# Nanobody design review: *Saccharomyces* COP9 signalosome complex subunit 9

Target, COP9 signalosome complex subunit 9: MREETIRALEEPHKYHYKAEWLESKDLDERQLFEIFAFGNIKDVPEDTTLTSSMRSKLEKLTLITLSETYNELTYENIRKQCQIEDNSIIENHLIQLQDIFKVEIDSVNLSIIFLKRLDCRDVYCNERELVVIENPRVTKECLVNNLRKWKIKLKQDILDQSK

Starting nanobody, numbered sequentially: QVQLQESGGGLVQAGDSLRLSCTTSGSTSRIKLIGWFRQAPGEEREFGASITDDDLINYADSVKGRFTISRDNAKNTVYLQMNSLKAEDTAVYYCAAGLNMYQIGLEFQEYWGQGTQVTVSS

The predicted pose of the binder on its target:
């Protein structure tokens, strides 16, 4: 695996990997970019070795996915879903993810409440066949946005012809 | 092939409680999520609550605090406990099963039950 690929997968505060996935020519690198773009820690194949920094990144990416679906999660939920043993690691990840979402800690229920989302994960829109991820998250927003872009392009083409 | 069977619907008074059950059978190993959806007369079907195979739970705002979803794996059954029922809770309640724990919308669910009627009189 190229050093450039390792650097990208480890880069602090980088949470979007769709461009790298689309541009990758090597199958093994493409599979990693697919997982980091659209997948979570549990999607890593058993024969795949991650550096500790890559694993930490994927734990954070998994937290972002969870925040997009669930308004509140217990520390136990997060430990299981992100495969993290220590609540202090979860809290360090939440601090690093302040540019993605805002949270409140409920000390009584030992839970994290997601208050505001500033960014989200990459959206899969069938740009390329998936190799690792079997049941990708599919969003209606992607389909609507593609139809809206097509509608705008059609309107512009009609306007250009009238000139 | 997966089958879902709802039960426990009926006619109740406002303020009462009711417990719905959804029993799954068939080839269930790929199921990651069971959800309850409801359809009031003249309305579109809407999300109520969901639970994953890891016990991650989500509720619609309209039922949060009043409804509780739970699971009994030994019986392959998901329950919806509905407390403090209101007339606007009157609907056909459907359970559904999905293959992706991160997609709770009705359009993403693979398998559906036939529904059970809940009627709340005021």
């Amino acid at each position: 695996m190229r050093e450039e690929t390792i650097r990208a997968l480890e880069e602090p505060h980088k949470y979007h990997y769709k461009a790298e996935w689309l541009e990758s020519k090597d199958l093994d690198e493409r599979q990693l970019f697919e997982i980091f773009a659209f997948g979570n820690i549990k999607d890593v194949p058993e024969d795949t070795t991650l550096t500790s920094s890559m694993r930490s990144k994927l734990e954070k990416l998994t937290l972002i996915t969870l925040s997009e679906t669930y308004n509140e999660l217990t520390y136990e939920n997060i430990r299981k879903q992100c495969q993290i043993e220590d609540n202090s690691i979860i809290e360090n990840h939440l601090i690093q993810l302040q540019d993605i979402f805002k949270v409140e800690i409920d000390s009584v229920n030992l839970s994290i409440i997601f208050l505001k989302r500033l960014d989200c994960r990459d959206v899969y829109c069938n740009e390329r066949e998936l190799v690792v991820i079997e049941n990708p998250r599919v969003t209606k927003e992607c389909l609507v946005n593609n139809l809206r872009k097509w509608k705008i392009k059609l309107k512009q083409d009609i306007l250009d012809q009238s000139k | 092939q997966v089958q879902l069977q709802e039960s426990g619907g009926g006619l109740v008074q406002a303020g009462d409680s009711l417990r719905l059950s959804c029993t799954t059978s068939g080839s269930t190993s790929r199921i990651k999520l069971i959800g309850w959806f409801r359809q009031a007369p003249g309305e579109e079907r809407e999300f109520g609550a969901s639970i994953t195979d890891d016990d991650l739970i989500n509720y619609a705002d309209s039922v949060k605090g009043r409804f509780t979803i739970s699971r009994d794996n030994a019986k392959n059954t998901v329950y919806l406990q509905m407390n403090s029922l209101k007339a606007e809770d009157t609907a056909v309640y459907y359970c559904a099963a999905g293959l992706n724990m991160y997609q709770i919308g009705l359009e993403f669910q693979e398998y559906w039950g036939q529904g059970t009627q809940v009627t709340v009189s005021s």

All structures and outcomes here are computed predictions, not laboratory measurements.

## The CDR3 aromatics and CDR1

The first design makes the binder swaps Tyr102Ile/Phe108Val in CDR3. Tyr102 lies against target Asn40, Thr65, Leu66 and Arg137, and its backbone hydrogen-bonds to target Thr69; Phe108 rests on target Val138. The pair likely disfavors complex formation strongly. No reliable pose emerges, but short, branched side chains plausibly cannot fill the space of the two rings. The starting nanobody remains the working design.

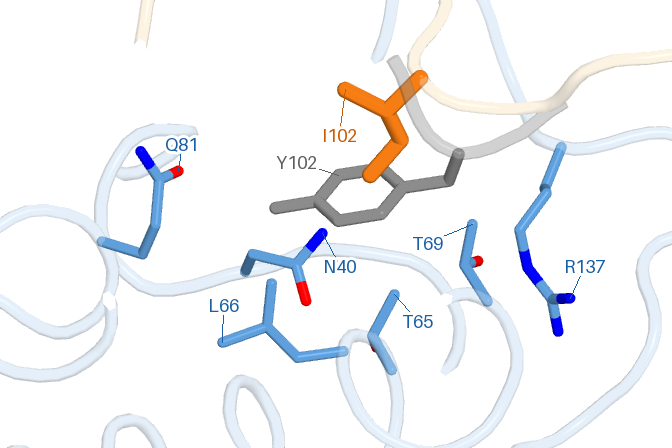
Tyr102Ile, with the old side chain gray, the new one orange, and target residues including Asn40, Thr65, Leu66 and Thr69 blue. Throughout, dashed lines are the polar contacts of just the one model drawn; some don't hold up in repeat predictions, and the text doesn't count them.

Thr28Ile/Arg30Ser alters CDR1, where Thr28 has no lasting contact and Arg30 only grazes target Asn135. The predicted call: about the same. Neither new residue engages the target, suggesting that these positions contribute little, and the swaps are dropped.

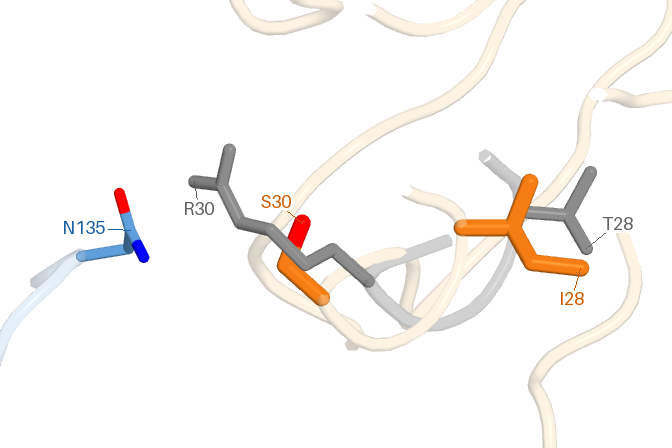
Thr28Ile/Arg30Ser, with target Asn135.

## CDR2 and the middle of CDR3

Asn58Ala/Leu99Gly spans two loops. In CDR2, Asn58 sits against target Tyr70 and hydrogen-bonds to the target's Thr69 backbone; in CDR3, Leu99 brushes target Asn135. When the pair is introduced, the modelled complex is tighter, and this becomes the working design. Ala58 keeps the Tyr70 contact without the hydrogen bond, and Gly99 still brushes Asn135. Smaller residues may let the loops settle more easily, though neither swap can be credited alone.

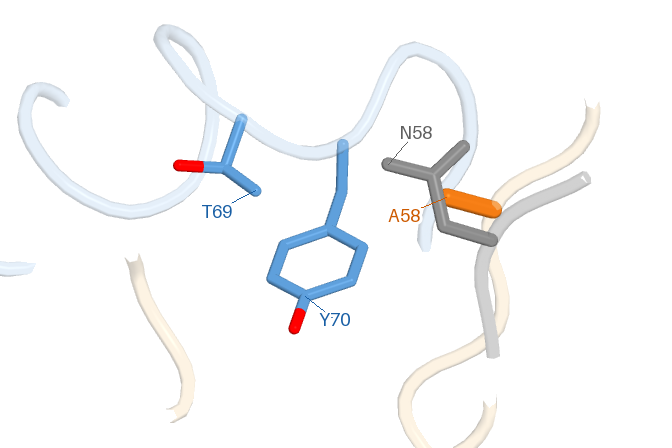
Asn58Ala, with target Thr69 and Tyr70.

Next comes Asp54Glu/Ile104Thr. CDR2's Asp54 forms salt bridges with target Lys42 and Lys80 and a hydrogen bond with target Gln81, while CDR3's Ile104 leans on target Thr69. The pair likely favors complex formation and is carried forward. Glu54 holds Lys42 and Gln81 but loses Lys80, and Thr104 only skims Thr69. These contacts do not explain the gain, although the longer acid may reach its partners more comfortably.

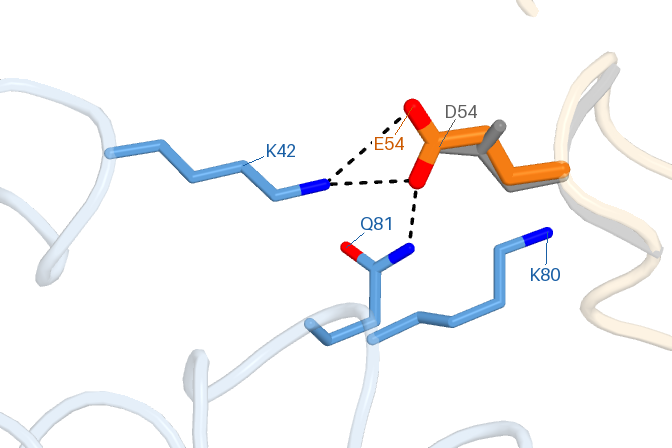
Asp54Glu, with target Lys42, Lys80 and Gln81.

Gly99Ile/Tyr102Thr replaces the glycine near target Asn135 and the tyrosine that covers target Thr65 and Leu66, now hydrogen-bonded to target Asn40 as well as Thr69. The computed call: far worse, so the working design stands. The binder cannot be placed with confidence. Loss of the ring or crowding at position 99 could be responsible.

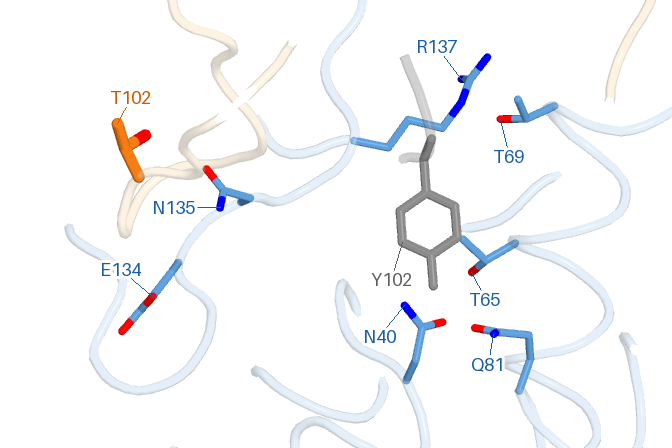
Tyr102Thr, with target Asn40, Thr65, Thr69 and Arg137.

Tyr102Phe/Thr104Arg removes that tyrosine's hydroxyl and puts a long cation where Thr104 skims target Thr69. With these swaps, the predicted complex is weaker, and neither is kept. Phe102 still covers target Thr65 and Leu66 but lacks the hydrogen bonds to Asn40 and Thr69. Arg104 rests on Thr69, and binder Leu56 gains target Leu73. The added packing apparently fails to offset the lost bonds or the new charge.

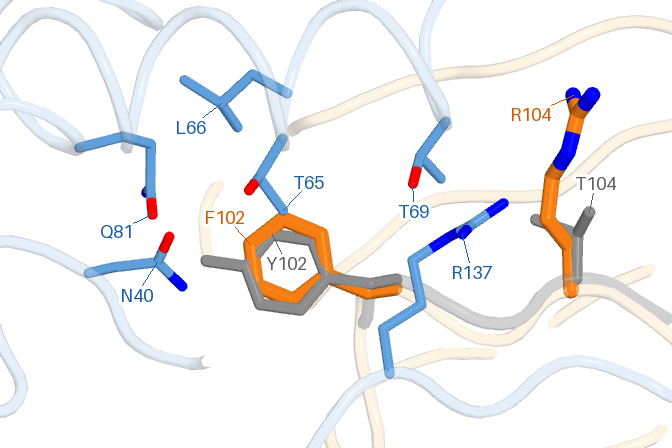
Tyr102Phe/Thr104Arg, with target Asn40, Thr65, Leu66 and Thr69.

## Around target Tyr70

In Leu56Thr/Asn100Ala, the outgoing CDR2 leucine nestles among target Tyr70, Asn77 and Gln81, while the CDR3 asparagine lightly touches target Asn135 and Pro136. The pair likely disfavors complex formation by a wide margin and is discarded. There is no dependable pose to inspect, but a shorter, polar threonine probably gives up leucine's nonpolar packing.

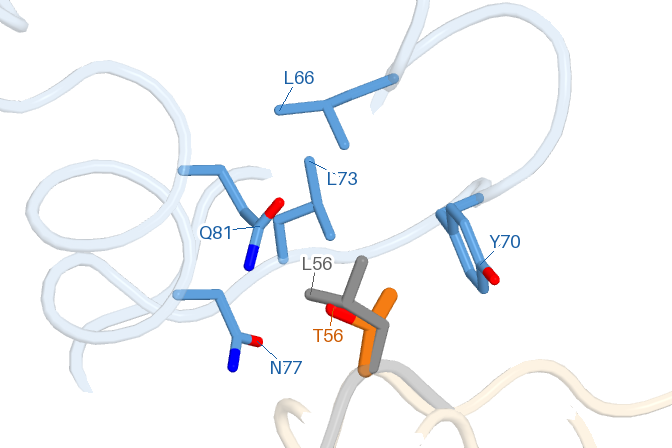
Leu56Thr, with target Tyr70, Leu73, Asn77 and Gln81.

Ile57Trp/Ala58Phe brings aromatics into CDR2, where Ile57 grazes target Tyr70 and Glu72 and Ala58 sits against Tyr70. The predicted call: far worse, leaving the working design unchanged. Trp57 also brushes target Thr74, Phe58 adds target Asn71, and binder Leu56 and Met101 pick up target Leu73 and Gln81, respectively. Binder Tyr102 loses its bond to target Asn40. The added bulk may disturb the overall fit even as it creates contacts.

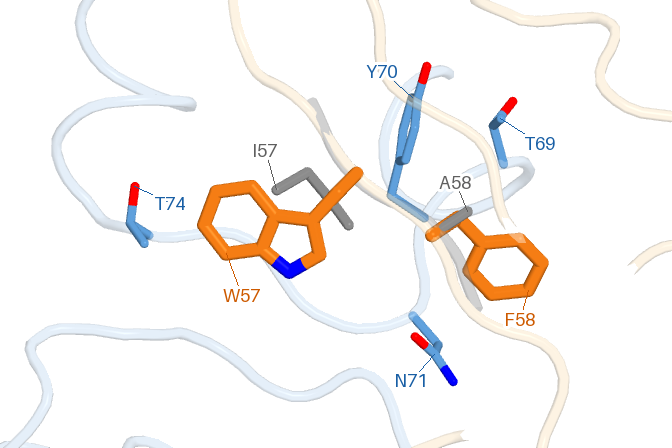
Ile57Trp/Ala58Phe, with target Thr69, Tyr70, Asn71 and Thr74.

## Around target Val138

Leu106Ala/Phe108Leu trims two CDR3 residues: Leu106 has no persistent partner, and Phe108 lies on target Val138 and Leu143. When both are introduced, the computed complex is tighter, giving a new working design. Ala106 stays clear of the target, and Leu108 keeps only Val138. Binder framework residue Glu44 gains a salt bridge to target Lys140, while binder Tyr102 loses its hydrogen bond to target Asn40, which thus appears dispensable. A slimmer loop may allow the new charge pair to form.

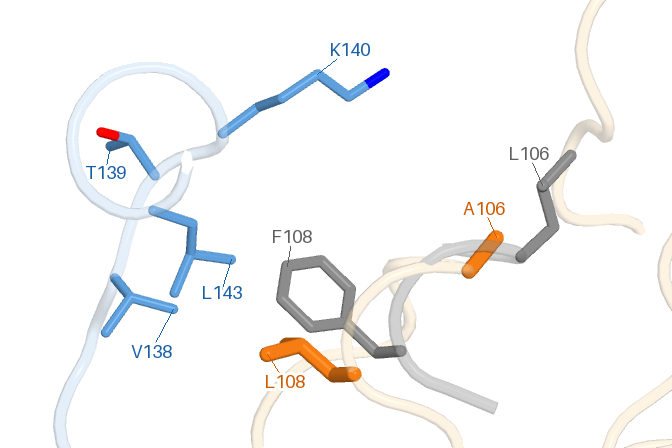
Leu106Ala/Phe108Leu, with target Val138, Lys140 and Leu143.

Ile57Leu/Leu108Ile exchanges isomers where Ile57 brushes target Tyr70 and Leu108 rests on target Val138. The pair likely disfavors complex formation and is not retained. Leu57 makes only glancing contact with target Tyr70 and Glu72, and Ile108 scarcely reaches Val138. Branching nearer the backbone probably suits that hydrophobic contact less well.

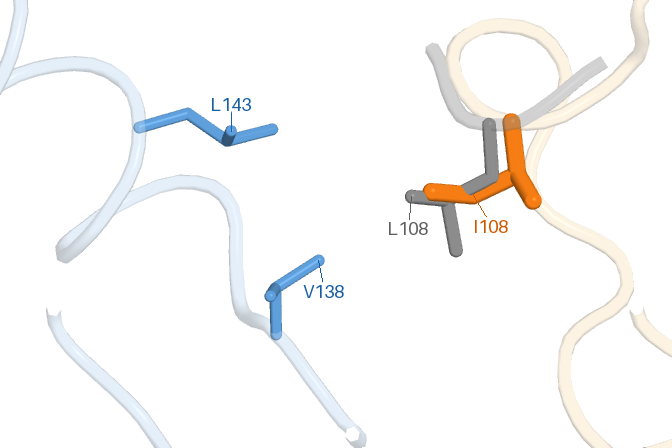
Leu108Ile, with target Val138 and Leu143.

## Hydrogen bonds along the target backbone

Ala58Asn/Met101Gln restores asparagine where alanine meets target Tyr70, and replaces a CDR3 methionine whose backbone bonds to the same tyrosine. The modelled call: far worse, so both are dropped. Asn58 regains the target's Thr69 backbone, Gln101 keeps the Tyr70 bond and adds one to target Gln81, and binder Asn100 bonds to the target's Asn135 backbone. These additions do not explain the decline; perhaps they fail to repay the cost of stripping water from polar groups.

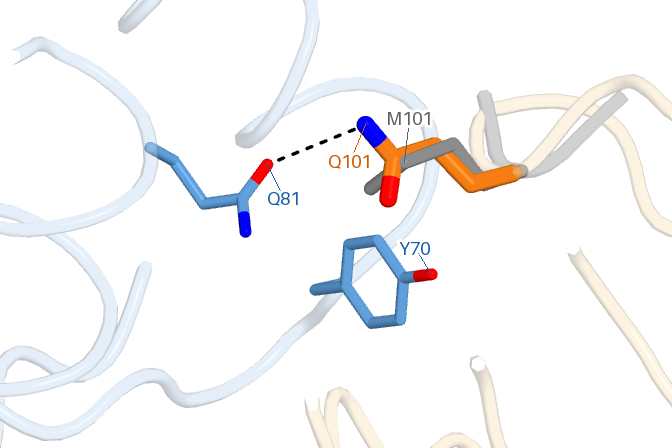
Met101Gln, with target Tyr70 and Gln81.

Leu56Val/Gln103Arg shortens the leucine set among target Tyr70, Asn77 and Gln81. It also replaces CDR3's Gln103, which lies along target Arg137 and hydrogen-bonds to the target's Val138 backbone. With this pair, the expected complex is much weaker, and the working design stays. No trustworthy pose results. Valine may be too short, and the new arginine may be repelled by Arg137.

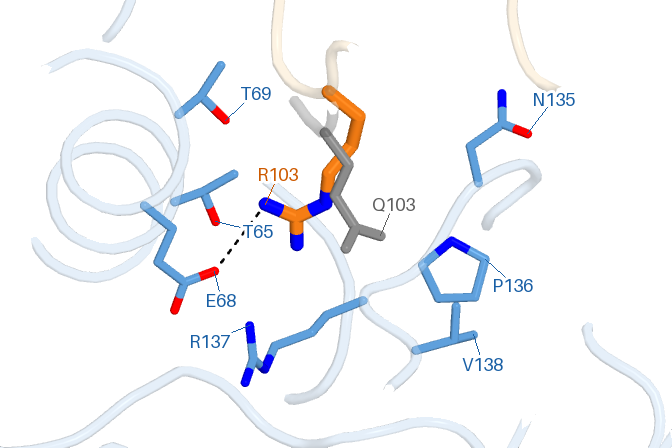
Gln103Arg, with target residues including Arg137 and Val138.

Gly99His/Tyr102Gln revisits the glycine, whose backbone now bonds to target Asn135, and the tyrosine lying on target Asn40, Thr65 and Leu66. The pair likely disfavors complex formation heavily and is set aside. His99 merely grazes Asn135, though binder Asn100 bonds to that residue's backbone. Gln102 loses Asn40, keeps Thr65, Leu66 and the backbone bond to target Thr69, and adds a side-chain bond to Thr69. Polar contacts seem unable to replace the ring's shape, glycine's freedom, or both.

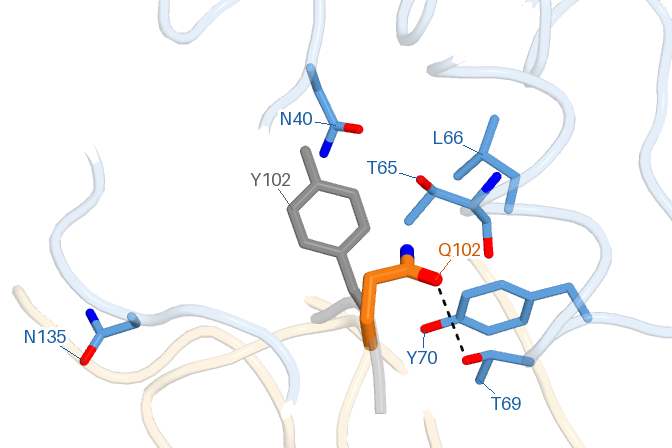
Tyr102Gln, with target Asn40, Thr65, Leu66 and Thr69.

## The target's lysines

Glu54Tyr/Glu107Gln removes two negative charges. Glu54 pairs with target Lys42 and bonds to target Gln81, while CDR3's Glu107 lies against target Lys140 and Leu143. The predicted call: far worse, and neither swap is kept. The pose is uncertain, but losing acids beside lysines is a plausible cause.

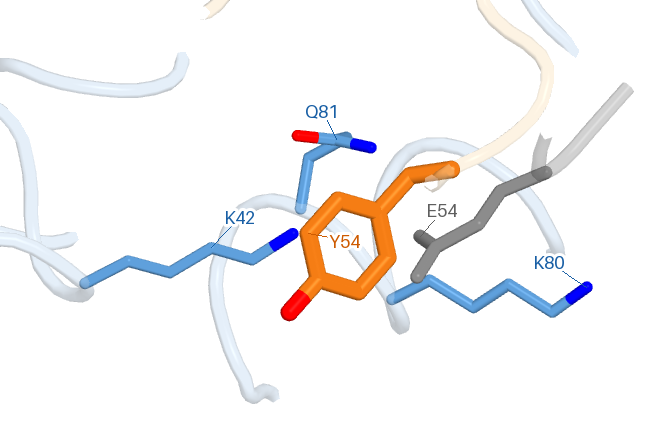
Glu54Tyr, with target Lys42, Lys80 and Gln81.

Ile57Leu/Glu107Tyr changes the isoleucine skimming target Tyr70 and the glutamate on target Lys140 and Leu143. When these swaps are introduced, the modelled complex is much weaker, so they are dropped. Leu57 still skims Tyr70, but Tyr107 finds no stable partner and the binder shifts. A bulky neutral ring probably fits poorly where the acid sat.

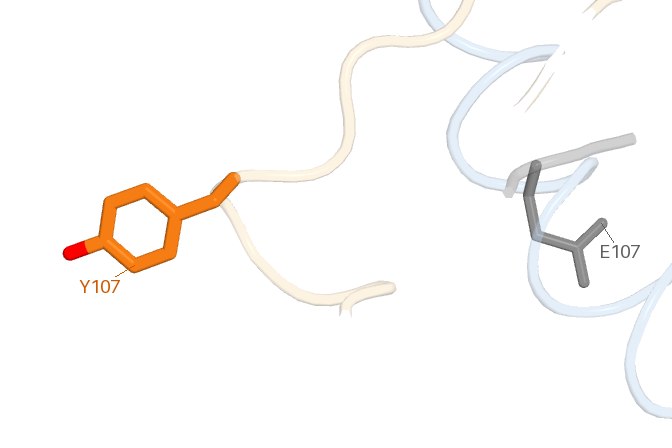
Close-up of the binder swap Glu107Tyr.

## The interface as a whole

The best design carries Asp54Glu/Asn58Ala/Leu99Gly/Ile104Thr/Leu106Ala/Phe108Leu and is predicted to be far better than the start: QVQLQESGGGLVQAGDSLRLSCTTSGSTSRIKLIGWFRQAPGEEREFGASITDEDLIAYADSVKGRFTISRDNAKNTVYLQMNSLKAEDTAVYYCAAGGNMYQTGAELQEYWGQGTQVTVSS

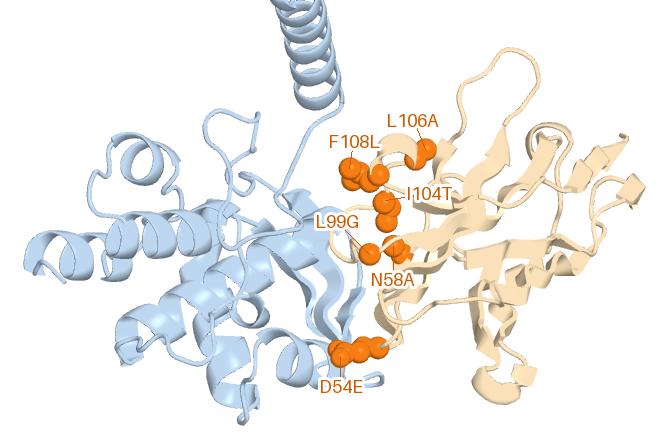
The whole complex, with the target pale blue, the binder pale orange and side chains that differ from the start as orange spheres.

Because every swap comes paired with another, preferences at single positions are inferences. In CDR3, the predictions favor tyrosine at 102 over target Thr65 and Leu66, glutamine at 103 beside target Arg137, glutamate at 107 near target Lys140, and leucine at 108 on target Val138. In CDR2, they favor an acid at 54 facing target Lys42 and leucine at 56 against target Tyr70. Framework Glu44 adds a salt bridge to Lys140.

They also favor small residues at binder positions 58 and 99, and retaining Met101. They argue against replacing Tyr102, shortening Leu56, neutralizing the acids, or adding bulky or polar groups near target Tyr70 simply to gain contacts.